The target was a DNA mimic protein DMP19 C-terminal domain-containing protein from Pseudomonadota, or possibly one domain of it. Its site was a mostly helical surface mixing acidic and nonpolar side chains.

Target sequence: MKFLDEAFDRACSRYSGSNFDQLDEADKILVTIWGLEGDVNNGGFDQYYFNSSGDLAFHAPVALRRIGAHHMAQIADDANKLFGPNGPARNPDEREAQLLAMATNGSEPHRWDELTRAFQSYPDDISALLAAFLEARSHIPK

Starting 66-residue minibinder: MSRLVKVIYVEESGIVYFIFKDDDGSRKAYKLRLDVDDPEEFVERIREDQPDYGDKVEEILEEILR

All structures and outcomes here were computed, and none was measured.

The binder presented three strands. Its Ile8, Tyr17, Ile19 and Ala29 surrounded the target's Phe50, while its Lys6, Arg27 and Lys31 paired with acidic target residues. Each mutant was made from the parent, the best design so far, and replacements always refer to the binder.

Honestly, the Val10Leu/Glu12Ala/Lys31Tyr mutant looked like a step backward in predicted binding. In the parent, Val10 rested on target Ala103 and Glu12 had no steady partner, while Lys31 formed a salt bridge with target Asp46 and hydrogen-bonded to the Gly43 backbone. Tyrosine cannot supply that charge, a plausible cost, but the mutant could not be placed reliably on the target.

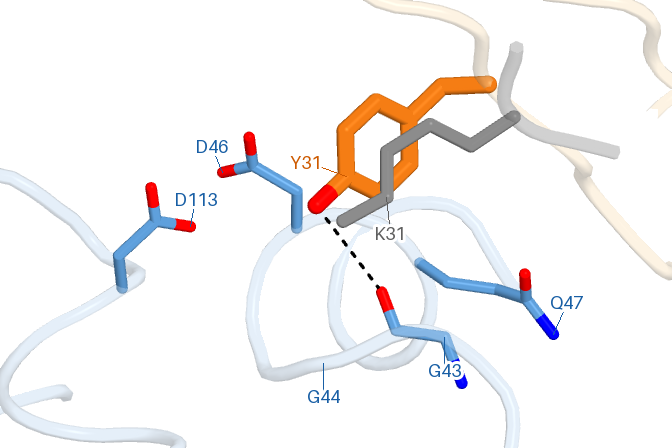
Lys31Tyr near target Gly43, Asp46 and Gln47, with the old side chain gray, the new one orange and target residues blue. The close-ups each come from a single predicted structure, whose polar contacts are dashed; the text follows the consensus of the predictions, so the two can differ.

If tested, Lys6Arg/Ile19Phe would be expected to come out behind the parent. On the first strand, Lys6 had paired with target Glu96; on the second, Ile19 had lain against target Phe50. Charge and hydrophobicity were preserved, so the added bulk may have mattered, though no dependable complex emerged to show it.

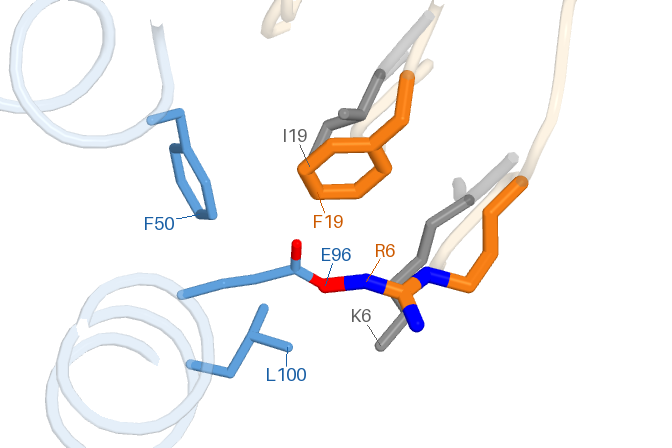
Ile19Phe and Lys6Arg with target Phe50, Glu96 and Leu100.

The Lys6His/Ile19Lys/Ala29Asp mutant was compared with the parent, and its predicted binding was judged far worse. Its placement was uncertain. Mostly neutral histidine would weaken the pairing with target Glu96, and the other replacements put charges where nonpolar side chains had covered target Phe50. Burying a charge costs its hydration, which may explain the drop.

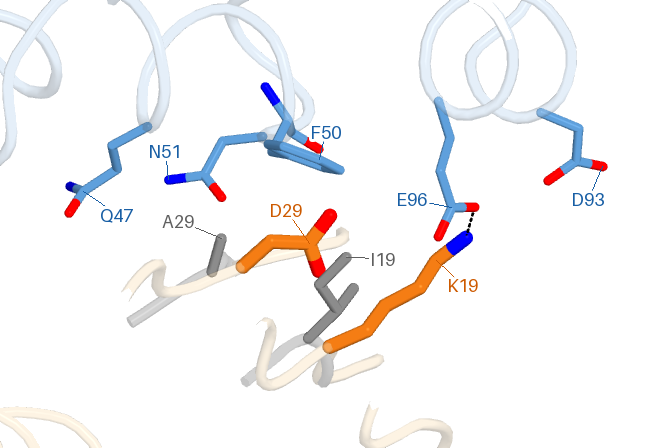
Ala29Asp and Ile19Lys near target Gln47, Phe50, Asn51 and Glu96.

Arg27His/Lys31Leu looked like a step backward in the model. On the third strand, Arg27 had lain along target Pro92 and bridged to Asp93 and Glu96, while Lys31 had engaged target Asp46. The mutant found no convincing fit, perhaps because both long, positive side chains were gone from this acidic surface.

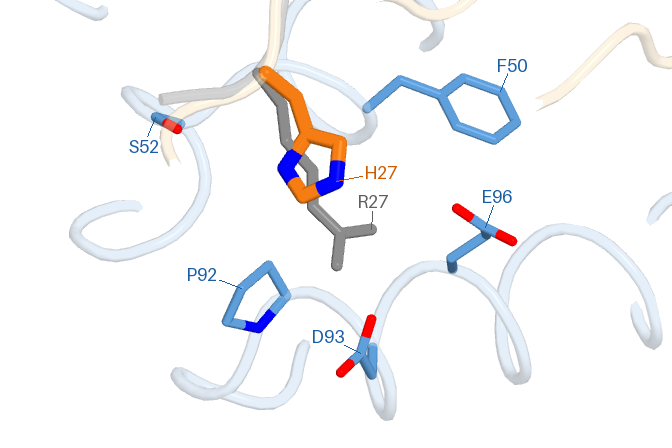
Arg27His, laid onto the parent's pose, near target Ser52, Pro92, Asp93 and Glu96.

In a test, Ser13Asp/Ile15Arg/Lys28Arg would be expected to finish far ahead of the parent. Ile15, on the second strand, had only grazed the target, whereas Arg15 formed salt bridges with target Asp46 and Asp113 and lay against Pro109. In the adjoining loop, Asp13 kept serine's contact with target Pro109 and added a hydrogen bond to Ser107. Arg28 merely brushed target Asn51. The new salt bridges were the likeliest, though unisolated, cause. This mutant became the parent.

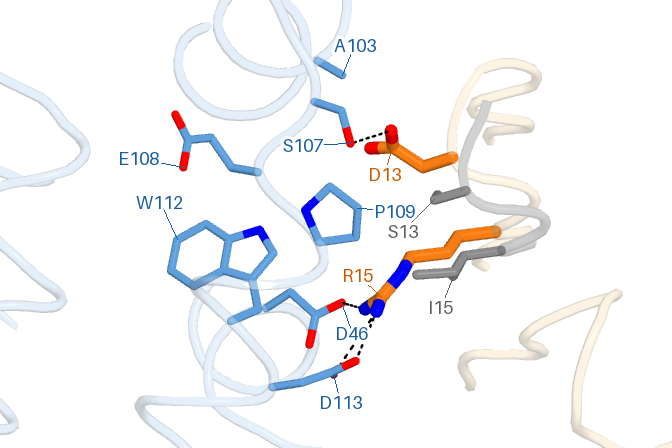
Ile15Arg and Ser13Asp with target Asp46, Ser107, Pro109 and Asp113.

Set against that parent, Ile19Leu/Arg45Lys was predicted to bind better. Leu19 covered target Phe50 as isoleucine had, and helical position 45 still only skimmed target Asn42. Elsewhere, binder Arg27 gained contact with target Asn51, and binder Ile8 lost contact with target Glu96. These shifts did not clearly explain the gain. Both replacements were carried forward.

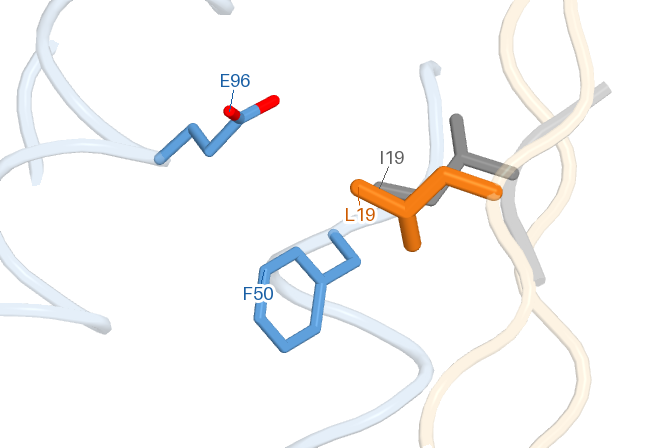
Ile19Leu beside target Phe50 and Glu96.

Frankly, Ile8Gly/Asp13Gly/Arg15Lys looked like a large step backward in computed binding. No reliable arrangement was found. The glycines removed side chains that had touched target Phe50, Leu100 and Pro109, and may have loosened the fold. Lysine kept the charge at 15 but lacks arginine's broad guanidinium group, which suits bridging target Asp46 and Asp113.

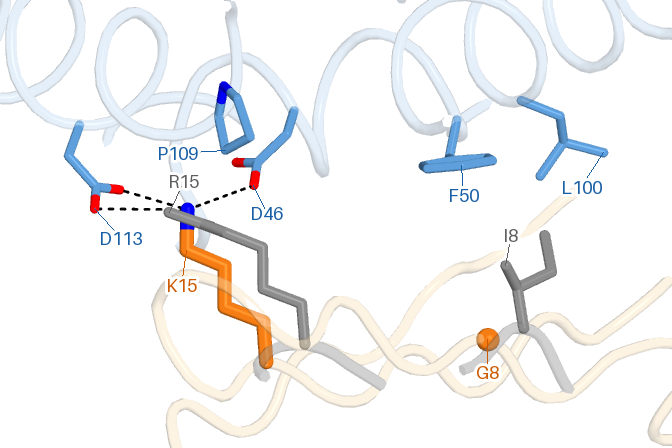
Arg15Lys and Ile8Gly near target Asp46, Phe50, Leu100 and Asp113.

If tested, Val10Ile/Glu12Lys/Ser26Val should, by prediction, come out ahead of the parent. Ile10 kept valine's contact with target Ala103. In the loop, Lys12 hydrogen-bonded to the backbone of that same alanine, where glutamate had found no lasting partner. Position 26 remained marginal to target Ser52. The new bond and a charge better suited to an acidic target may have helped. All three replacements entered the parent.

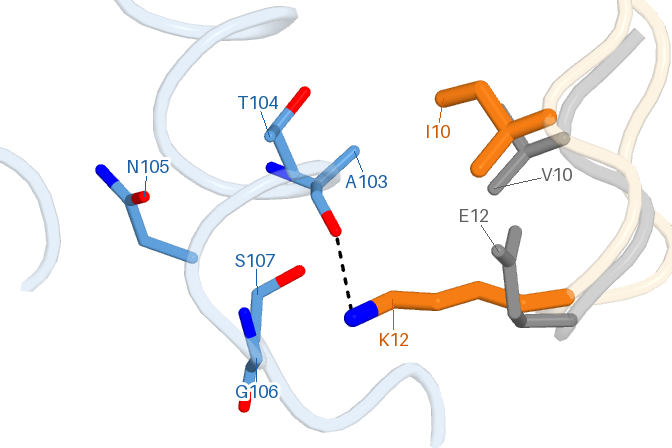
Glu12Lys and Val10Ile near target Ala103, Thr104 and Gly106.

The Val5Thr/Val36Leu/Gly54Pro mutant was assessed next, and its predicted binding was much worse. None of these positions held the target before or after, yet the interface shifted. Binder Lys6 lost target Glu96 and binder Ile8 lost Phe50, although Ile10 gained target Leu100 and Lys12 gained Thr104. A polar threonine may have unsettled the first strand, but that was only an inference.

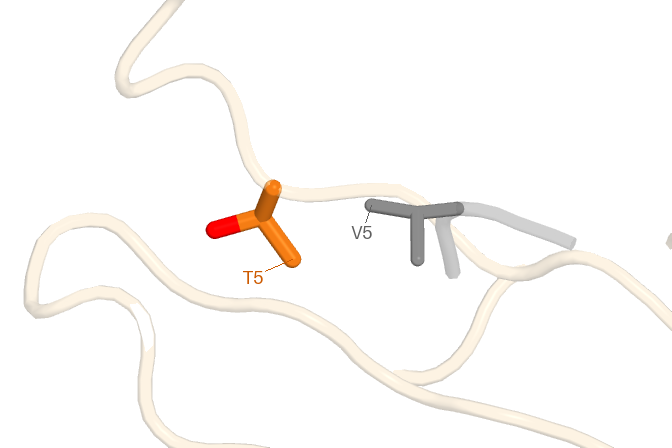
Val5Thr, with the old binder laid onto the new pose and no target residue close enough to draw.

Honestly, Asp24Asn/Asp49Glu/Gly54Pro looked like a wash in the model. Position 24 sat in a loop and the others in helices, all without steady target contacts in either form. The parent was retained.

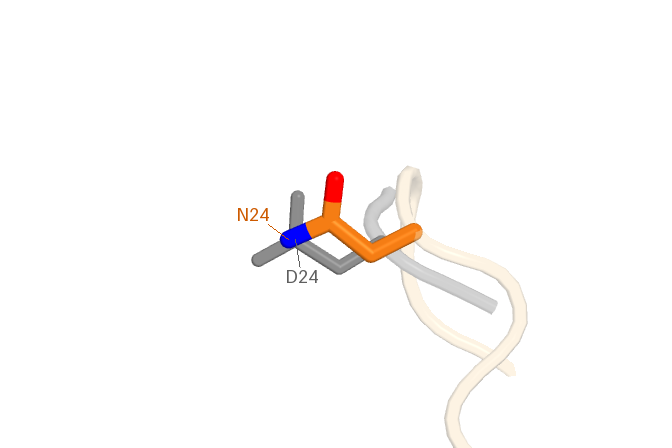
Asp24Asn, with no target residue near enough to show.

If Asp24Asn/Gly54Pro were tested, it would be expected to finish level with the parent. Neither residue engaged the target. Binder Arg27 lost its contact with target Asn51, apparently at little cost.

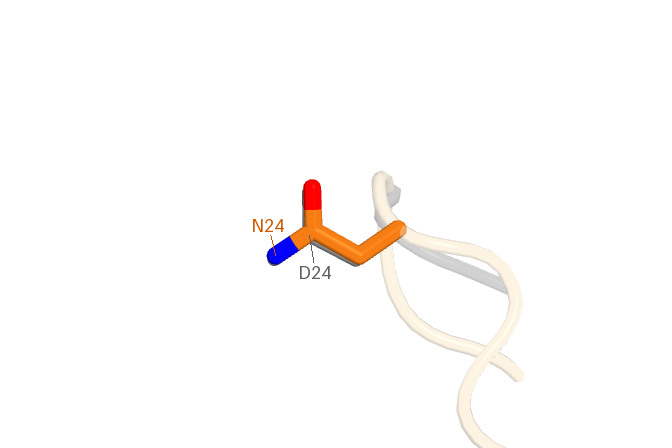
Asp24Asn, too far from the target for any of its residues to appear.

Gly14Lys/Asp24Asn/Val36Leu was weighed against the parent, and its computed binding was about equivalent. Lys14 found no partner, so added positive charge did not seem enough by itself. The loop positions also stayed out of contact, while binder Ala29 slipped off target Phe50. With Val36Leu and Gly54Pro now each tolerated in other mutants, Val5Thr became the main suspect for the earlier drop.

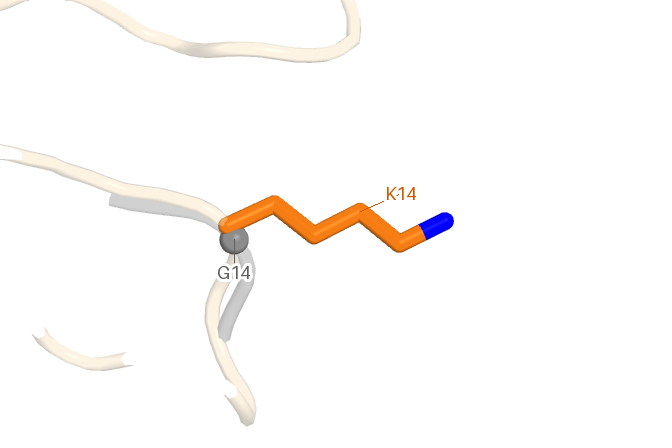
Gly14Lys, with no target residue within drawing range.

The Ile10Gln/Ala29His mutant looked like a major predicted setback. Ile10 had offered target Ala103 a nonpolar surface, and Ala29 had fitted against target Phe50 while its backbone hydrogen-bonded to Gln47 and Asn51. The mutant had no trustworthy pose. Histidine, like aspartate before it, may have been too large and polar for this close approach, though glutamine could also have contributed.

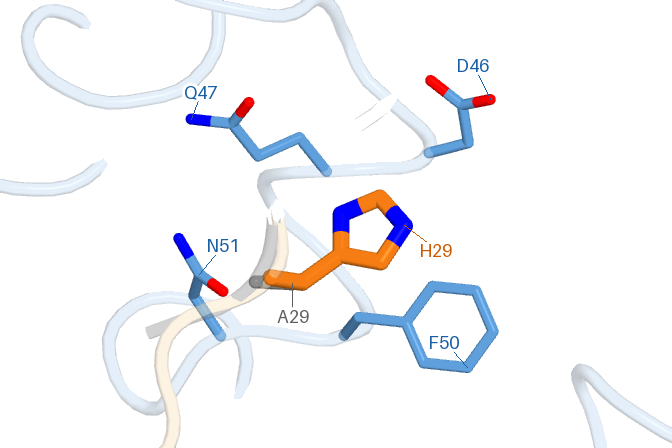
Ala29His near target Asp46, Gln47, Phe50 and Asn51.

Put to a test, Ile8Met/Arg33Ala would be expected to fall far behind the parent. Met8 still touched target Phe50 and Leu100, but Ala33 gave up the salt bridge that Arg33, on the third strand, had made with target Asp113 in this parent. Binder Arg15 also lost target Pro109, and binder Leu19 lost Phe50, suggesting that the disturbance had spread.

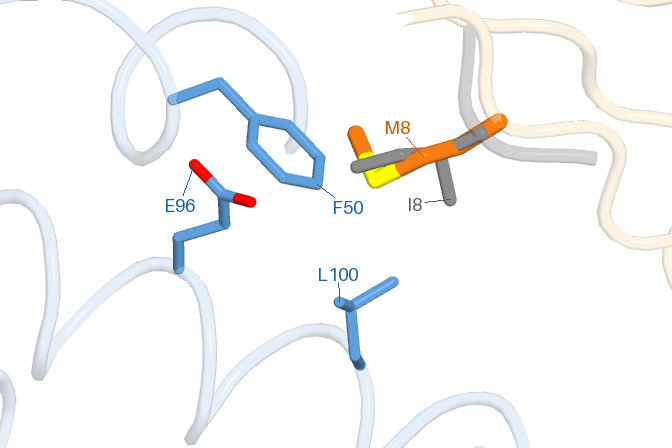
Ile8Met with target Phe50, Glu96 and Leu100.

The Lys6Ile/Arg15Phe/Lys31Arg mutant was compared with the parent and predicted to bind far worse. Isoleucine and phenylalanine could not replace the salt bridges to target Glu96, Asp46 and Asp113. Arginine kept the charge at 31 but might not have fitted lysine's place by target Gly43. With the complex unresolved, these effects could not be separated.

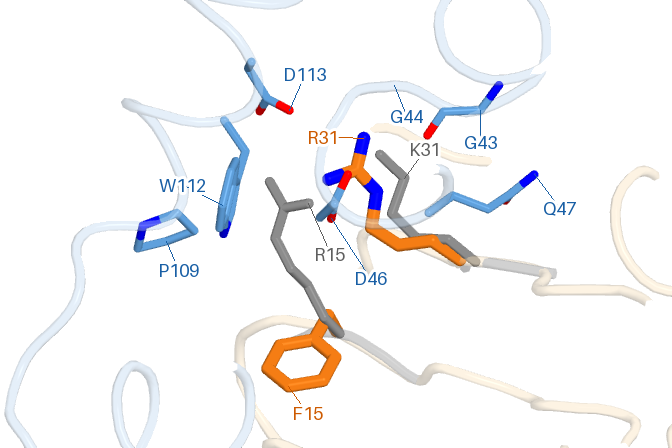
Lys31Arg and Arg15Phe, laid onto the parent's pose, near target Gly43, Asp46, Pro109 and Asp113.

Honestly, Arg3Lys/Lys12Asn/Arg15Ile looked like a long step backward in predicted binding. Position 3 stayed clear of the target. Asn12 lost the hydrogen bond to target Ala103, and Ile15 kept none of arginine's contacts with target Asp46, Pro109 and Asp113. This supported the idea that the earlier gains had come from positions 12 and 15.

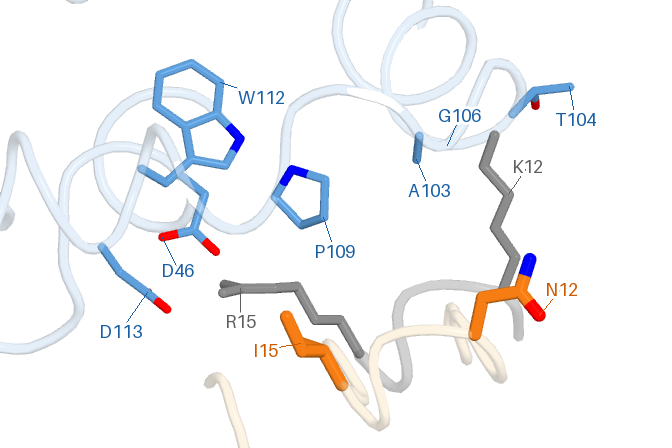
Arg15Ile and Lys12Asn near target Asp46, Ala103, Pro109 and Asp113.

If tested, Ile8Met/Arg28Lys would be expected to trail the parent. Met8 retained target Phe50 and Leu100 and reached Glu96, but binder Leu19 again lost Phe50, hinting that methionine disturbed its neighbor. In this parent, Arg28 had formed a salt bridge with target Asp39 and leaned on Asn51; the shorter lysine only grazed them.

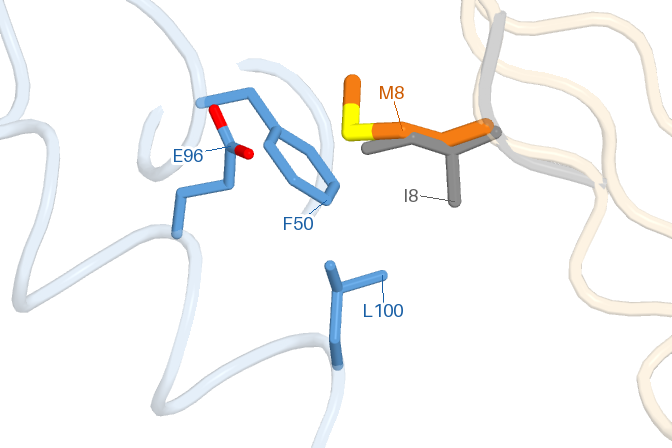
Ile8Met beside target Phe50, Glu96 and Leu100.

Asp49Glu/Gly54Pro was compared with the parent, and its predicted binding was judged about the same. Both helical positions remained without target partners, consistent with their earlier tolerance of change.

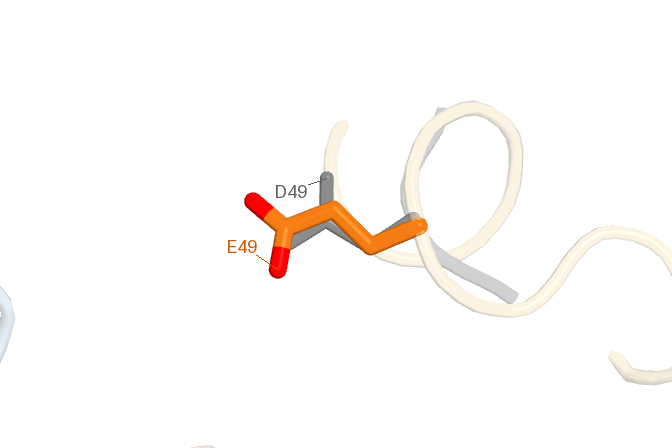
Asp49Glu, with no target residue close enough to draw.

Asp13Asn/Val26Ile/Arg27Met looked like a steep decline in the model. Asn13 still touched target Pro109, and position 26 remained peripheral. Met27 kept the backbone hydrogen bonds to target Ser52 but lost arginine's salt bridges with Asp93 and Glu96 and its contacts with Asn51 and Pro92, probably the main cost. Binder Lys12 and Arg15 also lost hold of target Ala103 and Pro109, respectively.

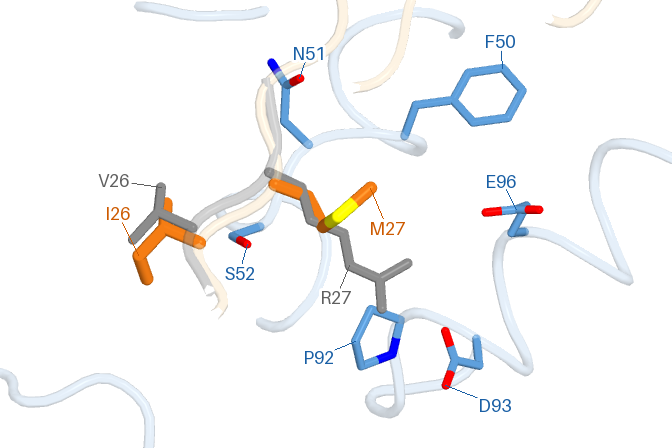
Arg27Met and Val26Ile near target Asn51, Ser52, Pro92, Asp93 and Glu96.

The best design overall carried Val10Ile/Glu12Lys/Ser13Asp/Ile15Arg/Ile19Leu/Ser26Val/Lys28Arg/Arg45Lys. It was predicted to bind far better than the start, with a confidently modelled interface.

Final sequence: MSRLVKVIYIEKDGRVYFLFKDDDGVRRAYKLRLDVDDPEEFVEKIREDQPDYGDKVEEILEEILR

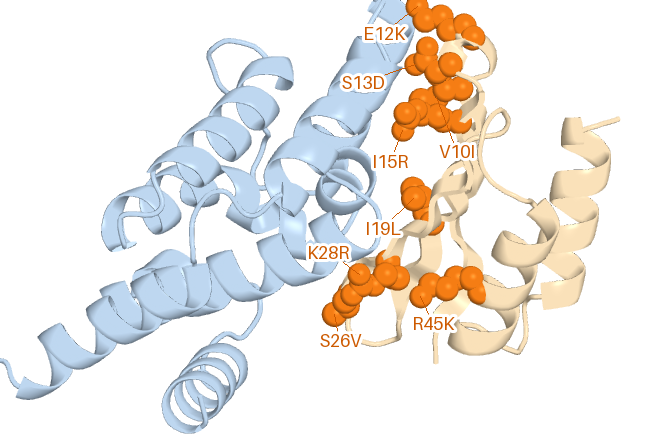
The final complex, with the target pale blue, the binder pale orange and side chains differing from the start as orange spheres.

The predictions favored a nonpolar center ringed by well-placed positive charges, although combined replacements left individual contributions uncertain. Around target Phe50, the favored binder residues were Ile8, Leu19, a small Ala29 and Tyr17, which also hydrogen-bonded to target Asp46 and was never varied. Binder Ile10 and Lys12 met target Ala103, and binder Asp13 met Pro109.

At the rim, the predictions favored binder Arg15 for target Asp46 and Asp113, Arg27 for Asp93 and Glu96, Arg28 for Asp39, Arg33 for Asp113, Lys6 for Glu96 and Lys31 for Asp46. They weighed against mutants that removed these charges or even swapped lysine and arginine there, put charge or extra bulk beside target Phe50, or introduced glycine or methionine at binder position 8. Changes away from the interface offered little predicted gain and were not always harmless.